The target is the bacterial small ribosomal subunit protein bS6.

Target sequence: MREYETVYIASPELSQTQVAALNQRIHDIIEKQGGRLFYARDMGMRTLAYPIQKSKKGIYTCLDYAAQGDVVSQIERVLRLDETILRFLTVLKQDEIDVEARAAEIIARGEGESAPQTSTDFQFEPESSIPEEDE

Starting binder: GLLEALRRIVEKVKKAYKNGDEEERREITIKFLEFAELMEVIRRKISPEEFERFRRVFEEEASKVFGTPVRVDDFFIVQ

Predicted structure:
């Protein structure tokens, strides 16, 4: 099974809820064909190097996933037909992976961290706080 | 020219992508995606024949770097 990364840029007007819904649709496409979405990383709002349709900013999301068959084409079709998506690009990260081993590696390296586990490097700790959210 | 500049950019991307860690690779992907924003401007400023040559070079070189079929039209998807 191959590992891919898809980066997409959404209209700055999208809410976090709308982005999460899009990521869930993409997750469903991947899962339906036996793949695995490892993470959807919010890269934040960034200023575009060149405006698109008068928009000077975009919300960047990075998806890391294992898939095979035409899953990439299906994901890109969803992104292409969605008027709130400004641009996207998919990269083949690895030609053949062990999905469970790669998932464990991602966790150990913190590759999907837009979640609290990365931010806790500076956090002292008392661990009276919630260990982290499931979402 | 434009094609030579494109080839130089893609070669820099390829070299940096090969040698980078995951964060460096992601930033390079983002920069390439932002560079592709210029595709609409380029399409408007050159002849269709020149753009077709540019498309072939761009798609061929980018597909080698990213390991997926890259289509210029996907960078022009303005909905």
């Amino acid at each position: 099974m191959r590992e891919y990364e898809t980066v997409y840029i959404a209209s700055p007007e999208l809410s976090q809820t709308q982005v999460a819904a899009l990521n869930q649709r993409i997750h469903d496409i991947i899962e339906k064909q036996g793949g695995r979405l490892f993470y959807a990383r919010d890269m934040g709002m960034r200023t575009l190097a060149y405006p698109i349709q008068k928009s000077k900013k975009g919300i960047y999301t990075c998806l890391d996933y294992a898939a095979q068959g035409d899953v990439v084409s299906q994901i890109e079709r969803v992104l292409r037909l969605d008027e709130t998506i400004l641009r996207f690009l998919t990269v083949l990260k690895q030609d053949e992976i062990d999905v469970e081993a790669r998932a464990a590696e991602i966790i150990a390296r913190g590759e999907g961290e837009s979640a609290p586990q990365t931010s806790t490097d500076f956090q002292f700790e008392p661990e009276s706080s919630i260990p982290e959210e499931d979402e | 020219g434009l094609l030579e500049a494109l080839r130089r950019i893609v070669e820099k991307v390829k070299k940096a992508y090969k040698n980078g860690d995951e964060e460096e690779r992601r930033e390079i992907t983002i920069k390439f995606l932002e560079f592709a924003e210029l595709m609409e401007v380029i399409r408007r400023k050159i002849s269709p024949e020149e753009f077709e040559r540019f498309r072939r070079v761009f798609e061929e070189e980018a597909s080698k770097v990213f390991g997926t079929p890259v289509r210029v039209d996907d960078f022009f998807i303005v909905q």

All structures and binding outcomes here are computed predictions, and none has been measured.

Problem: Is L38N expected to increase the binder's affinity?

Solution: Yes, an increase is expected, and this becomes the current lead. Leucine and asparagine at this site in the binder's second helix both rest against target Y50. The pose shifts and binder T29 leaves target V7, but these contacts do not explain the gain.

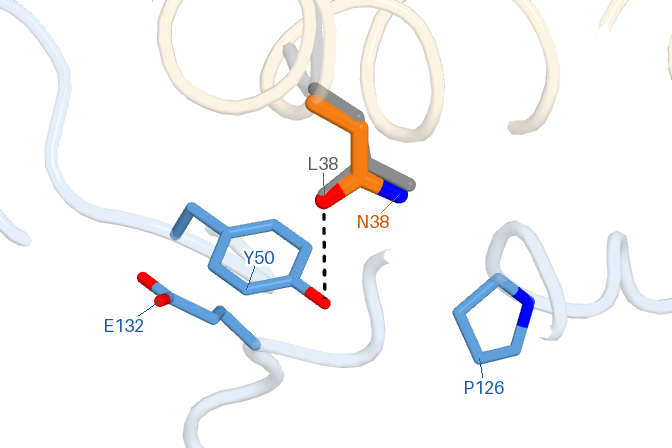
L38N near target Y50, P126 and E132, with the old binder laid onto the new pose (old side chain gray, new orange, target blue). The close-ups each come from a single predicted structure, whose polar contacts are dashed; some don't hold up in repeat predictions, and the text doesn't count them.

Problem: Should we expect A36G+D74N+V78A to boost binding?

Solution: Yes, a boost is likely, and all three are kept. Position 36, in helix 2, only grazes target R87 either way. In the binder's final loop, N74 trades aspartate's salt bridge with target R80 for a hydrogen bond and pairs its backbone with target F88. A78 reaches target L81, where valine had no stable contact. The loop may be better seated, though no single change can take the credit.

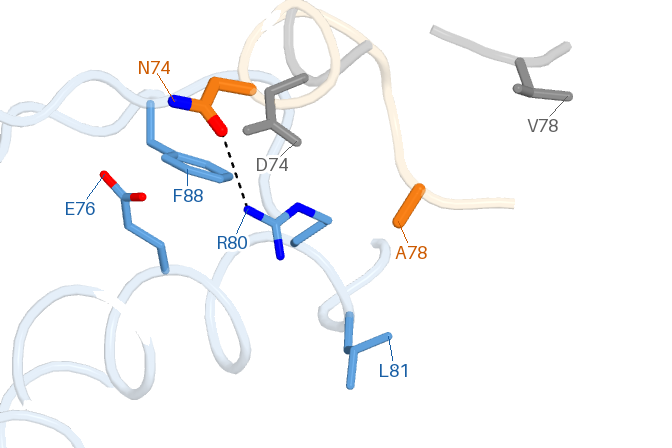
D74N and V78A with target E76, R80, L81 and F88.

Problem: Should T29V+I77P be considered a predicted gain-of-binding variant?

Solution: Yes, it gains in the model and becomes the current lead. In helix 2, threonine touched only target L89, whereas V29 meets V7, L89 and V91. Replacing a hydroxyl with a methyl plausibly suits that hydrophobic patch. In the loop, P77 retains target L86 but gives up I52 and Q53.

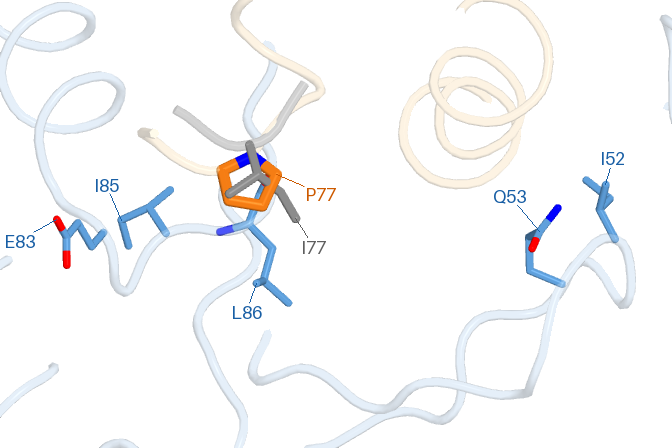
I77P with target I52, Q53, E83, I85 and L86.

Problem: Is I28E+K31Q+F32Y likely to strengthen binding?

Solution: No, it probably weakens it greatly, so the current lead stays. In helix 2, I28 and K31 lay against F122 and F124 of the target's tail, and their replacements hold neither. Y32 still meets target L89. The pose shifts, and binder V13 and A16 also lose those rings, which seem to need nonpolar cover.

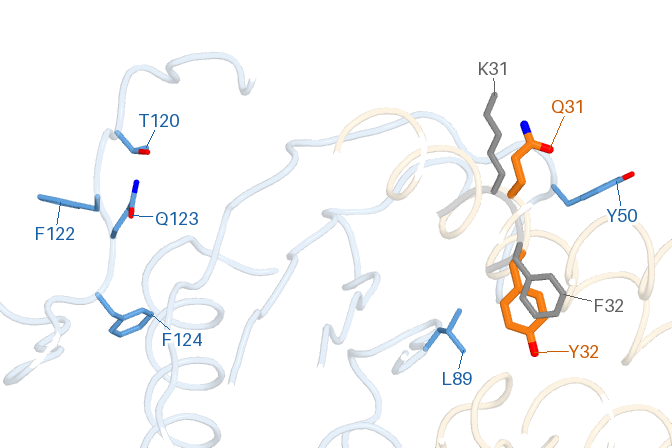
K31Q and F32Y with target Y50, L89 and tail residues including F122 and F124.

Problem: Is E27S+L33F predicted to sacrifice binding strength?

Solution: Yes, by a large margin, and both are dropped. Position 27 in helix 2 hardly engages the target either way. F33 keeps leucine's target partners V7, I9, R87 and F88 and adds L89, but binder V29 loses L89 and E34 loses its hydrogen bond to target Y60. The larger ring may be displacing its neighbors.

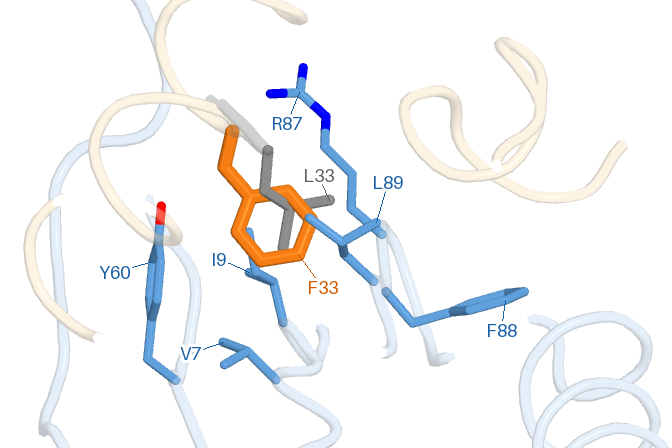
L33F with target V7, I9, Y60, R87, F88 and L89.

Problem: Is L2E+F32L+K45Y expected to increase affinity?

Solution: No, a decrease is expected, so none is kept. Positions 2 and 45, in helices 1 and 2, lose faint contacts with the target's tail. L32 only brushes target L89, which phenylalanine pressed against, and binder V29 loses target V91. Thinner hydrophobic packing may be the cost.

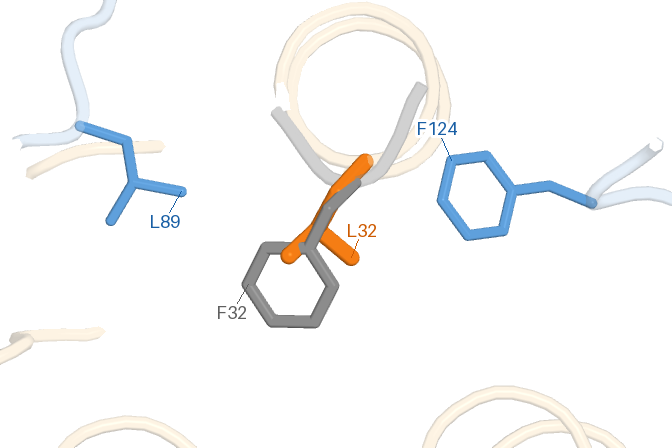
F32L with target L89 and F124.

Problem: Should we expect P77E to boost binding?

Solution: No, expect a decline, and proline stays. This loop position loses target L86 and finds no lasting partner. Isoleucine and proline both reached L86, suggesting that a nonpolar side chain fits better than a charged one.

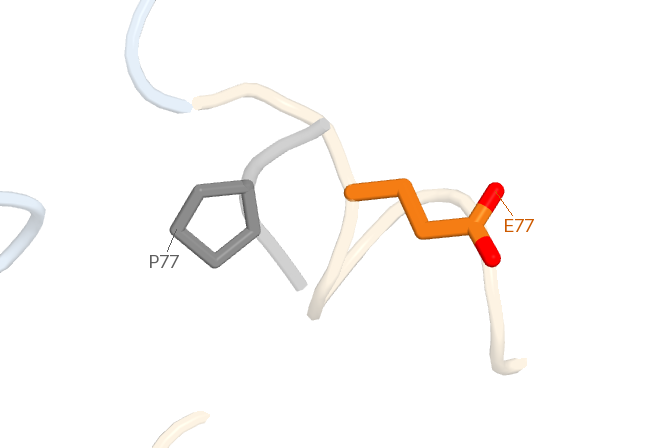
P77E, with the old binder laid onto the new pose and no target residue close enough to draw.

Problem: Should Y17H+E37D be considered a predicted gain-of-binding variant?

Solution: No, it loses in the model and is set aside. H17, in helix 1, hydrogen-bonds to the backbone of target K93, where tyrosine only skimmed V91 and L92. D37, in helix 2, adds contact with target Y50 and a salt bridge to R87. Yet the pose shifts and binder V13 and A16 leave target F124 and F122, perhaps outweighing those additions.

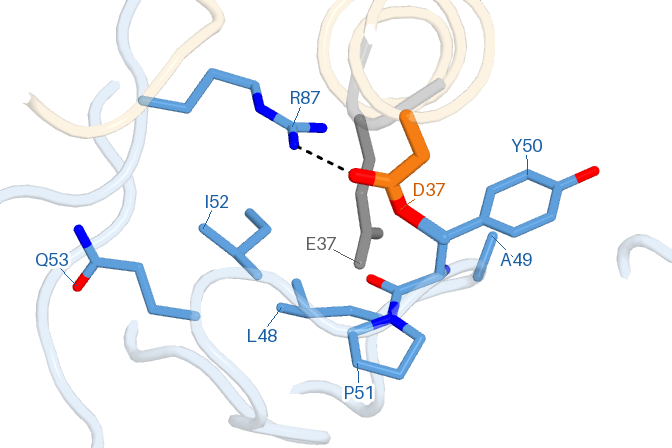
E37D with target L48 through Q53, and R87.

Problem: Is K45I+D73N+A78V likely to strengthen binding?

Solution: No, it probably weakens it, and the current lead stands. Position 45 in helix 2 loses a faint touch on target E132, while loop residue N73 just reaches R80. Restoring V78 forfeits alanine's contacts with target L81 and E83, and binder P77 leaves L86. The loop may seat best with a small residue at 78.

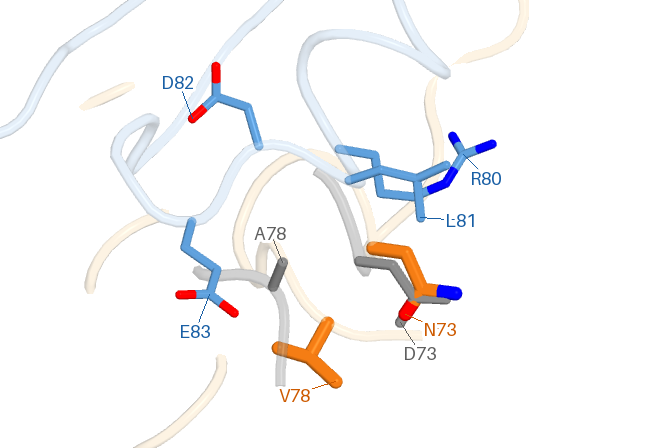
A78V and D73N with target R80, L81, D82 and E83.

Problem: Is R8K+K12R predicted to sacrifice binding strength?

Solution: No, strength is roughly preserved, but the pair is not adopted. In helix 1, position 8 has no stable partner either way. R12 exchanges lysine's salt bridge with target E125 for contact with F122 and a hydrogen bond to the Q123 backbone, apparently an even trade.

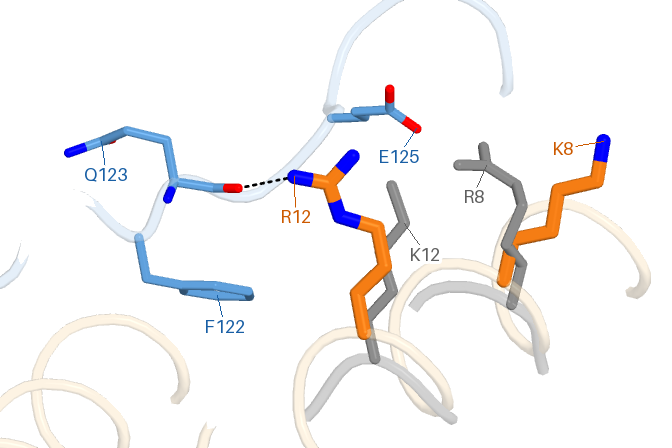
K12R and R8K with target F122, Q123 and E125.

Problem: Is V10I+T68N expected to increase affinity?

Solution: Yes, an increase is expected, giving a new current lead. Position 10 in helix 1 stays off the target. Loop residue N68 keeps threonine's hydrogen bond to the backbone of target T90 but sheds Y4, V91 and L92. The benefit may be indirect, since binder I30 now meets target R46, and N38 reaches Q53 and I130.

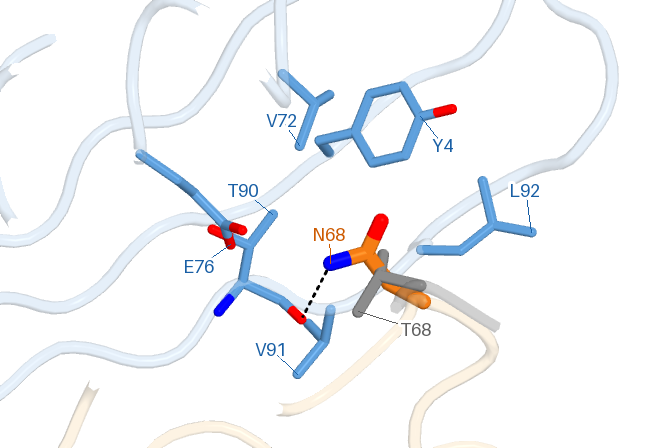
T68N with target Y4, V72, E76, T90, V91 and L92.

Problem: Should we expect G1A+L33I+V70S to boost binding?

Solution: No, expect a steep decline, and all are discarded. The binder's first residue loses a marginal contact with target S129. I33, branched nearer the helix backbone than leucine, misses target I9 and F88. Loop residue S70 swaps packing against target L89 for hydrogen bonds to E76 and the T90 backbone, which may be poor compensation for lost hydrophobic contact.

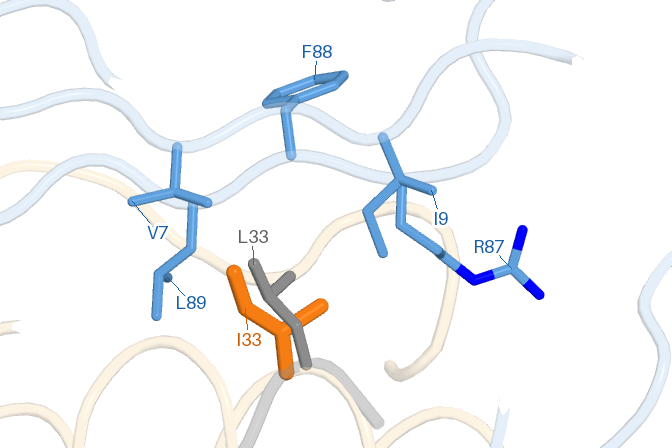
L33I with target V7, I9, R87, F88 and L89.

Problem: Should M39L+D73E be considered a predicted gain-of-binding variant?

Solution: No, it is about neutral in the model, and the current lead stays. Position 39 in helix 2 has no stable target contact, and either acid at loop position 73 merely grazes target R80. These conservative swaps leave both situations unchanged.

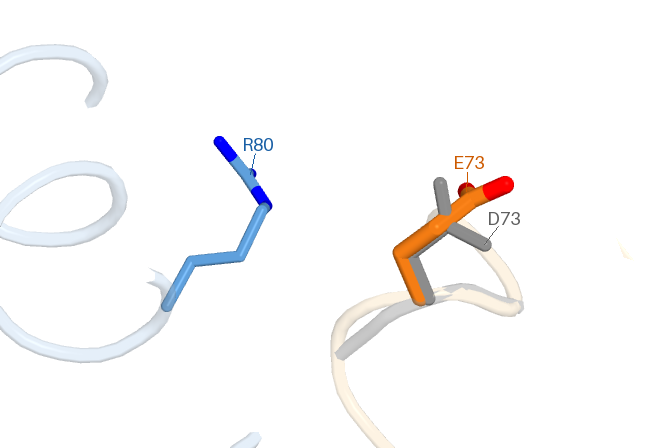
D73E with target R80.

Problem: Is E27N+N38Y+F75Y likely to strengthen binding?

Solution: No, it probably weakens it, so none is kept. In helix 2, N27 bonds to the backbone of target T118 but lacks the charge for glutamate's salt bridge with R46. Y38 retains target I130 but loses the hydrogen bond to Q53. Either ring at loop position 75 lies against target R87, so the lost polar links are the likelier cause.

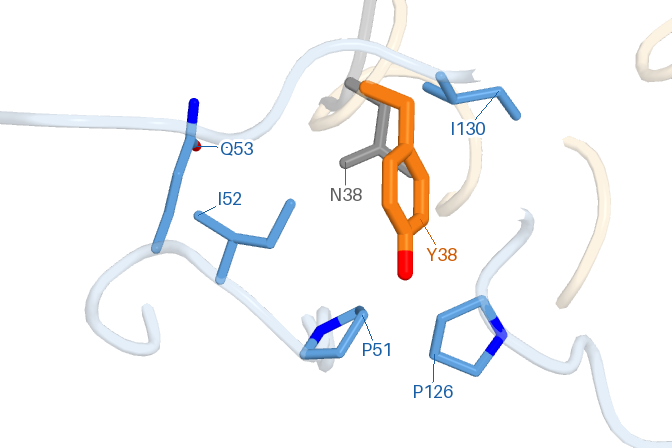
N38Y with target P51, I52, Q53, P126 and I130.

Problem: Is I30V+I46F+N74L predicted to sacrifice binding strength?

Solution: Yes, heavily, and the set is dropped. The shorter V30 in helix 2 keeps target Y60 but loses M43 and R46. Loop residue F46 newly reaches target I130. L74 moves against target R87, abandoning the hydrogen bonds to R80 and F88. The losses at 30 and 74 could both matter.

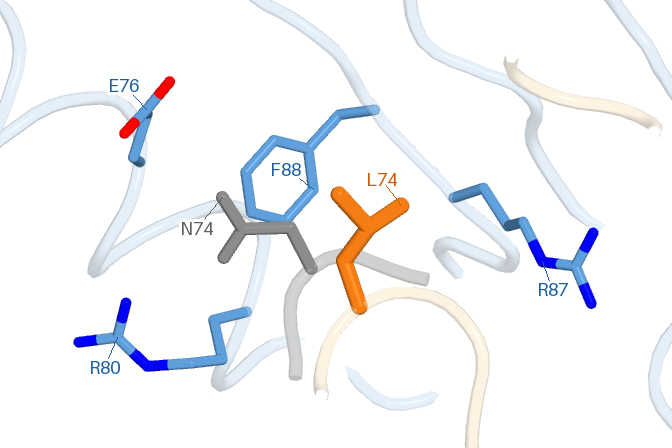
N74L with target E76, R80, R87 and F88.

Problem: Is L33H+F35Y+F66I expected to increase affinity?

Solution: No, a large decrease is expected, and the current lead stays. The complex cannot be placed reliably, so only the old contacts are informative. In helix 2, L33 sat among target V7, I9 and R87 through L89, and F35 met F124. F66 in helix 3 covered target L89 and V91. Altering three hydrophobic contacts together may be too disruptive.

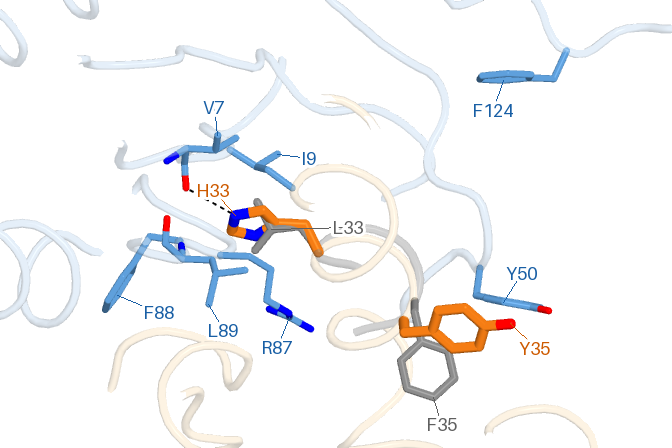
L33H and F35Y with target V7, I9, Y50, R87, F88, L89 and F124.

Problem: Should we expect N74Q to boost binding?

Solution: No, expect a decline, so asparagine remains. Glutamine keeps the loop's backbone pairing with target F88 and adds another bond to that backbone, but loses the hydrogen bond to R80. One extra methylene seems to misplace the amide.

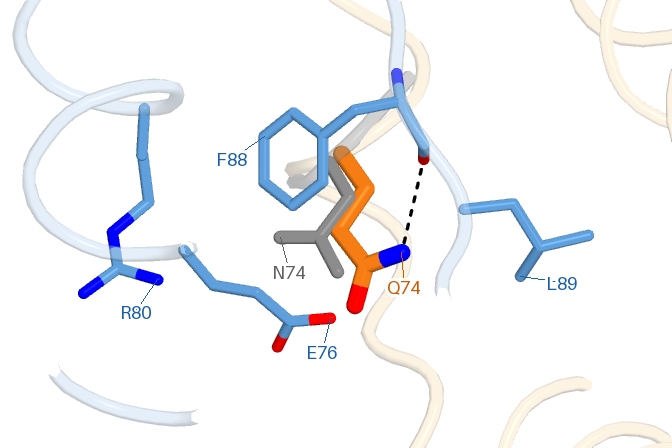
N74Q with target E76, R80, F88 and L89.

Problem: Should A62G be considered a predicted gain-of-binding variant?

Solution: No, it is about neutral in the model and is not adopted. Neither residue at this helix 3 site holds the target, and the contact changes elsewhere appear to balance.

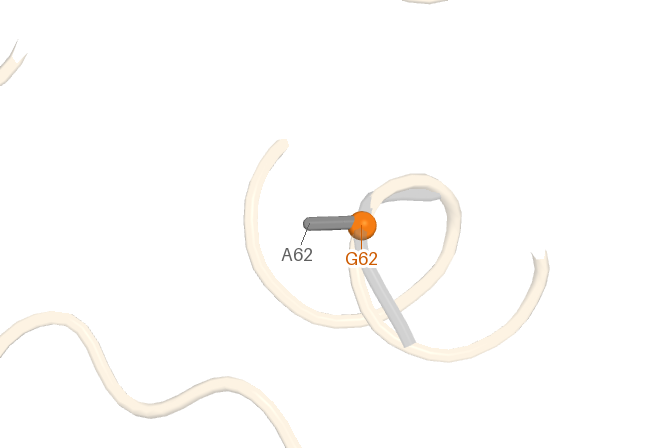
A62G, with no target residue close enough to draw.

The best design comes from the eleventh round and carries V10I+T29V+A36G+L38N+T68N+D74N+I77P+V78A. It is predicted to bind far better than the start, with a confidently modelled interface.

Final binder: GLLEALRRIIEKVKKAYKNGDEEERREIVIKFLEFGENMEVIRRKISPEEFERFRRVFEEEASKVFGNPVRVDNFFPAQ

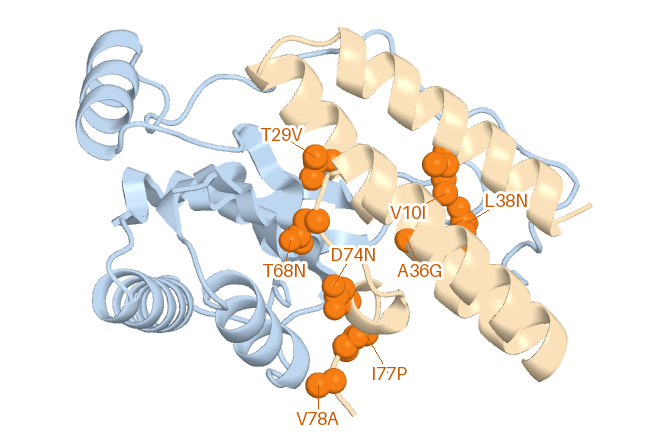
The final complex, with the target pale blue, the binder pale orange and side chains that differ from the start as orange spheres.

The predictions favor hydrophobic cover for the target's strands: binder V29, L33, F66 and V70 over target V7, I9, L89 and V91, and binder I30 against M43, R46 and Y60. They also favor keeping binder V13, A16, I28, K31 and F35 against F122 and F124 of the target's tail.

Around this core, the favored polar links join binder R26 to target E5, E27 to R46, E34 to Y60, E37 to R87 and N38 to Q53. In the binder's final loop, N68 bonds to target T90, N74 bridges R80 and F88, and compact, nonpolar P77 and A78 meet L86 and L81.

The predictions argue against glutamate at binder 77 and glutamine at 74. They also caution against replacing L33 or uncovering the tail's rings, though that evidence comes from combined changes. New hydrogen bonds often fail to make up for lost packing.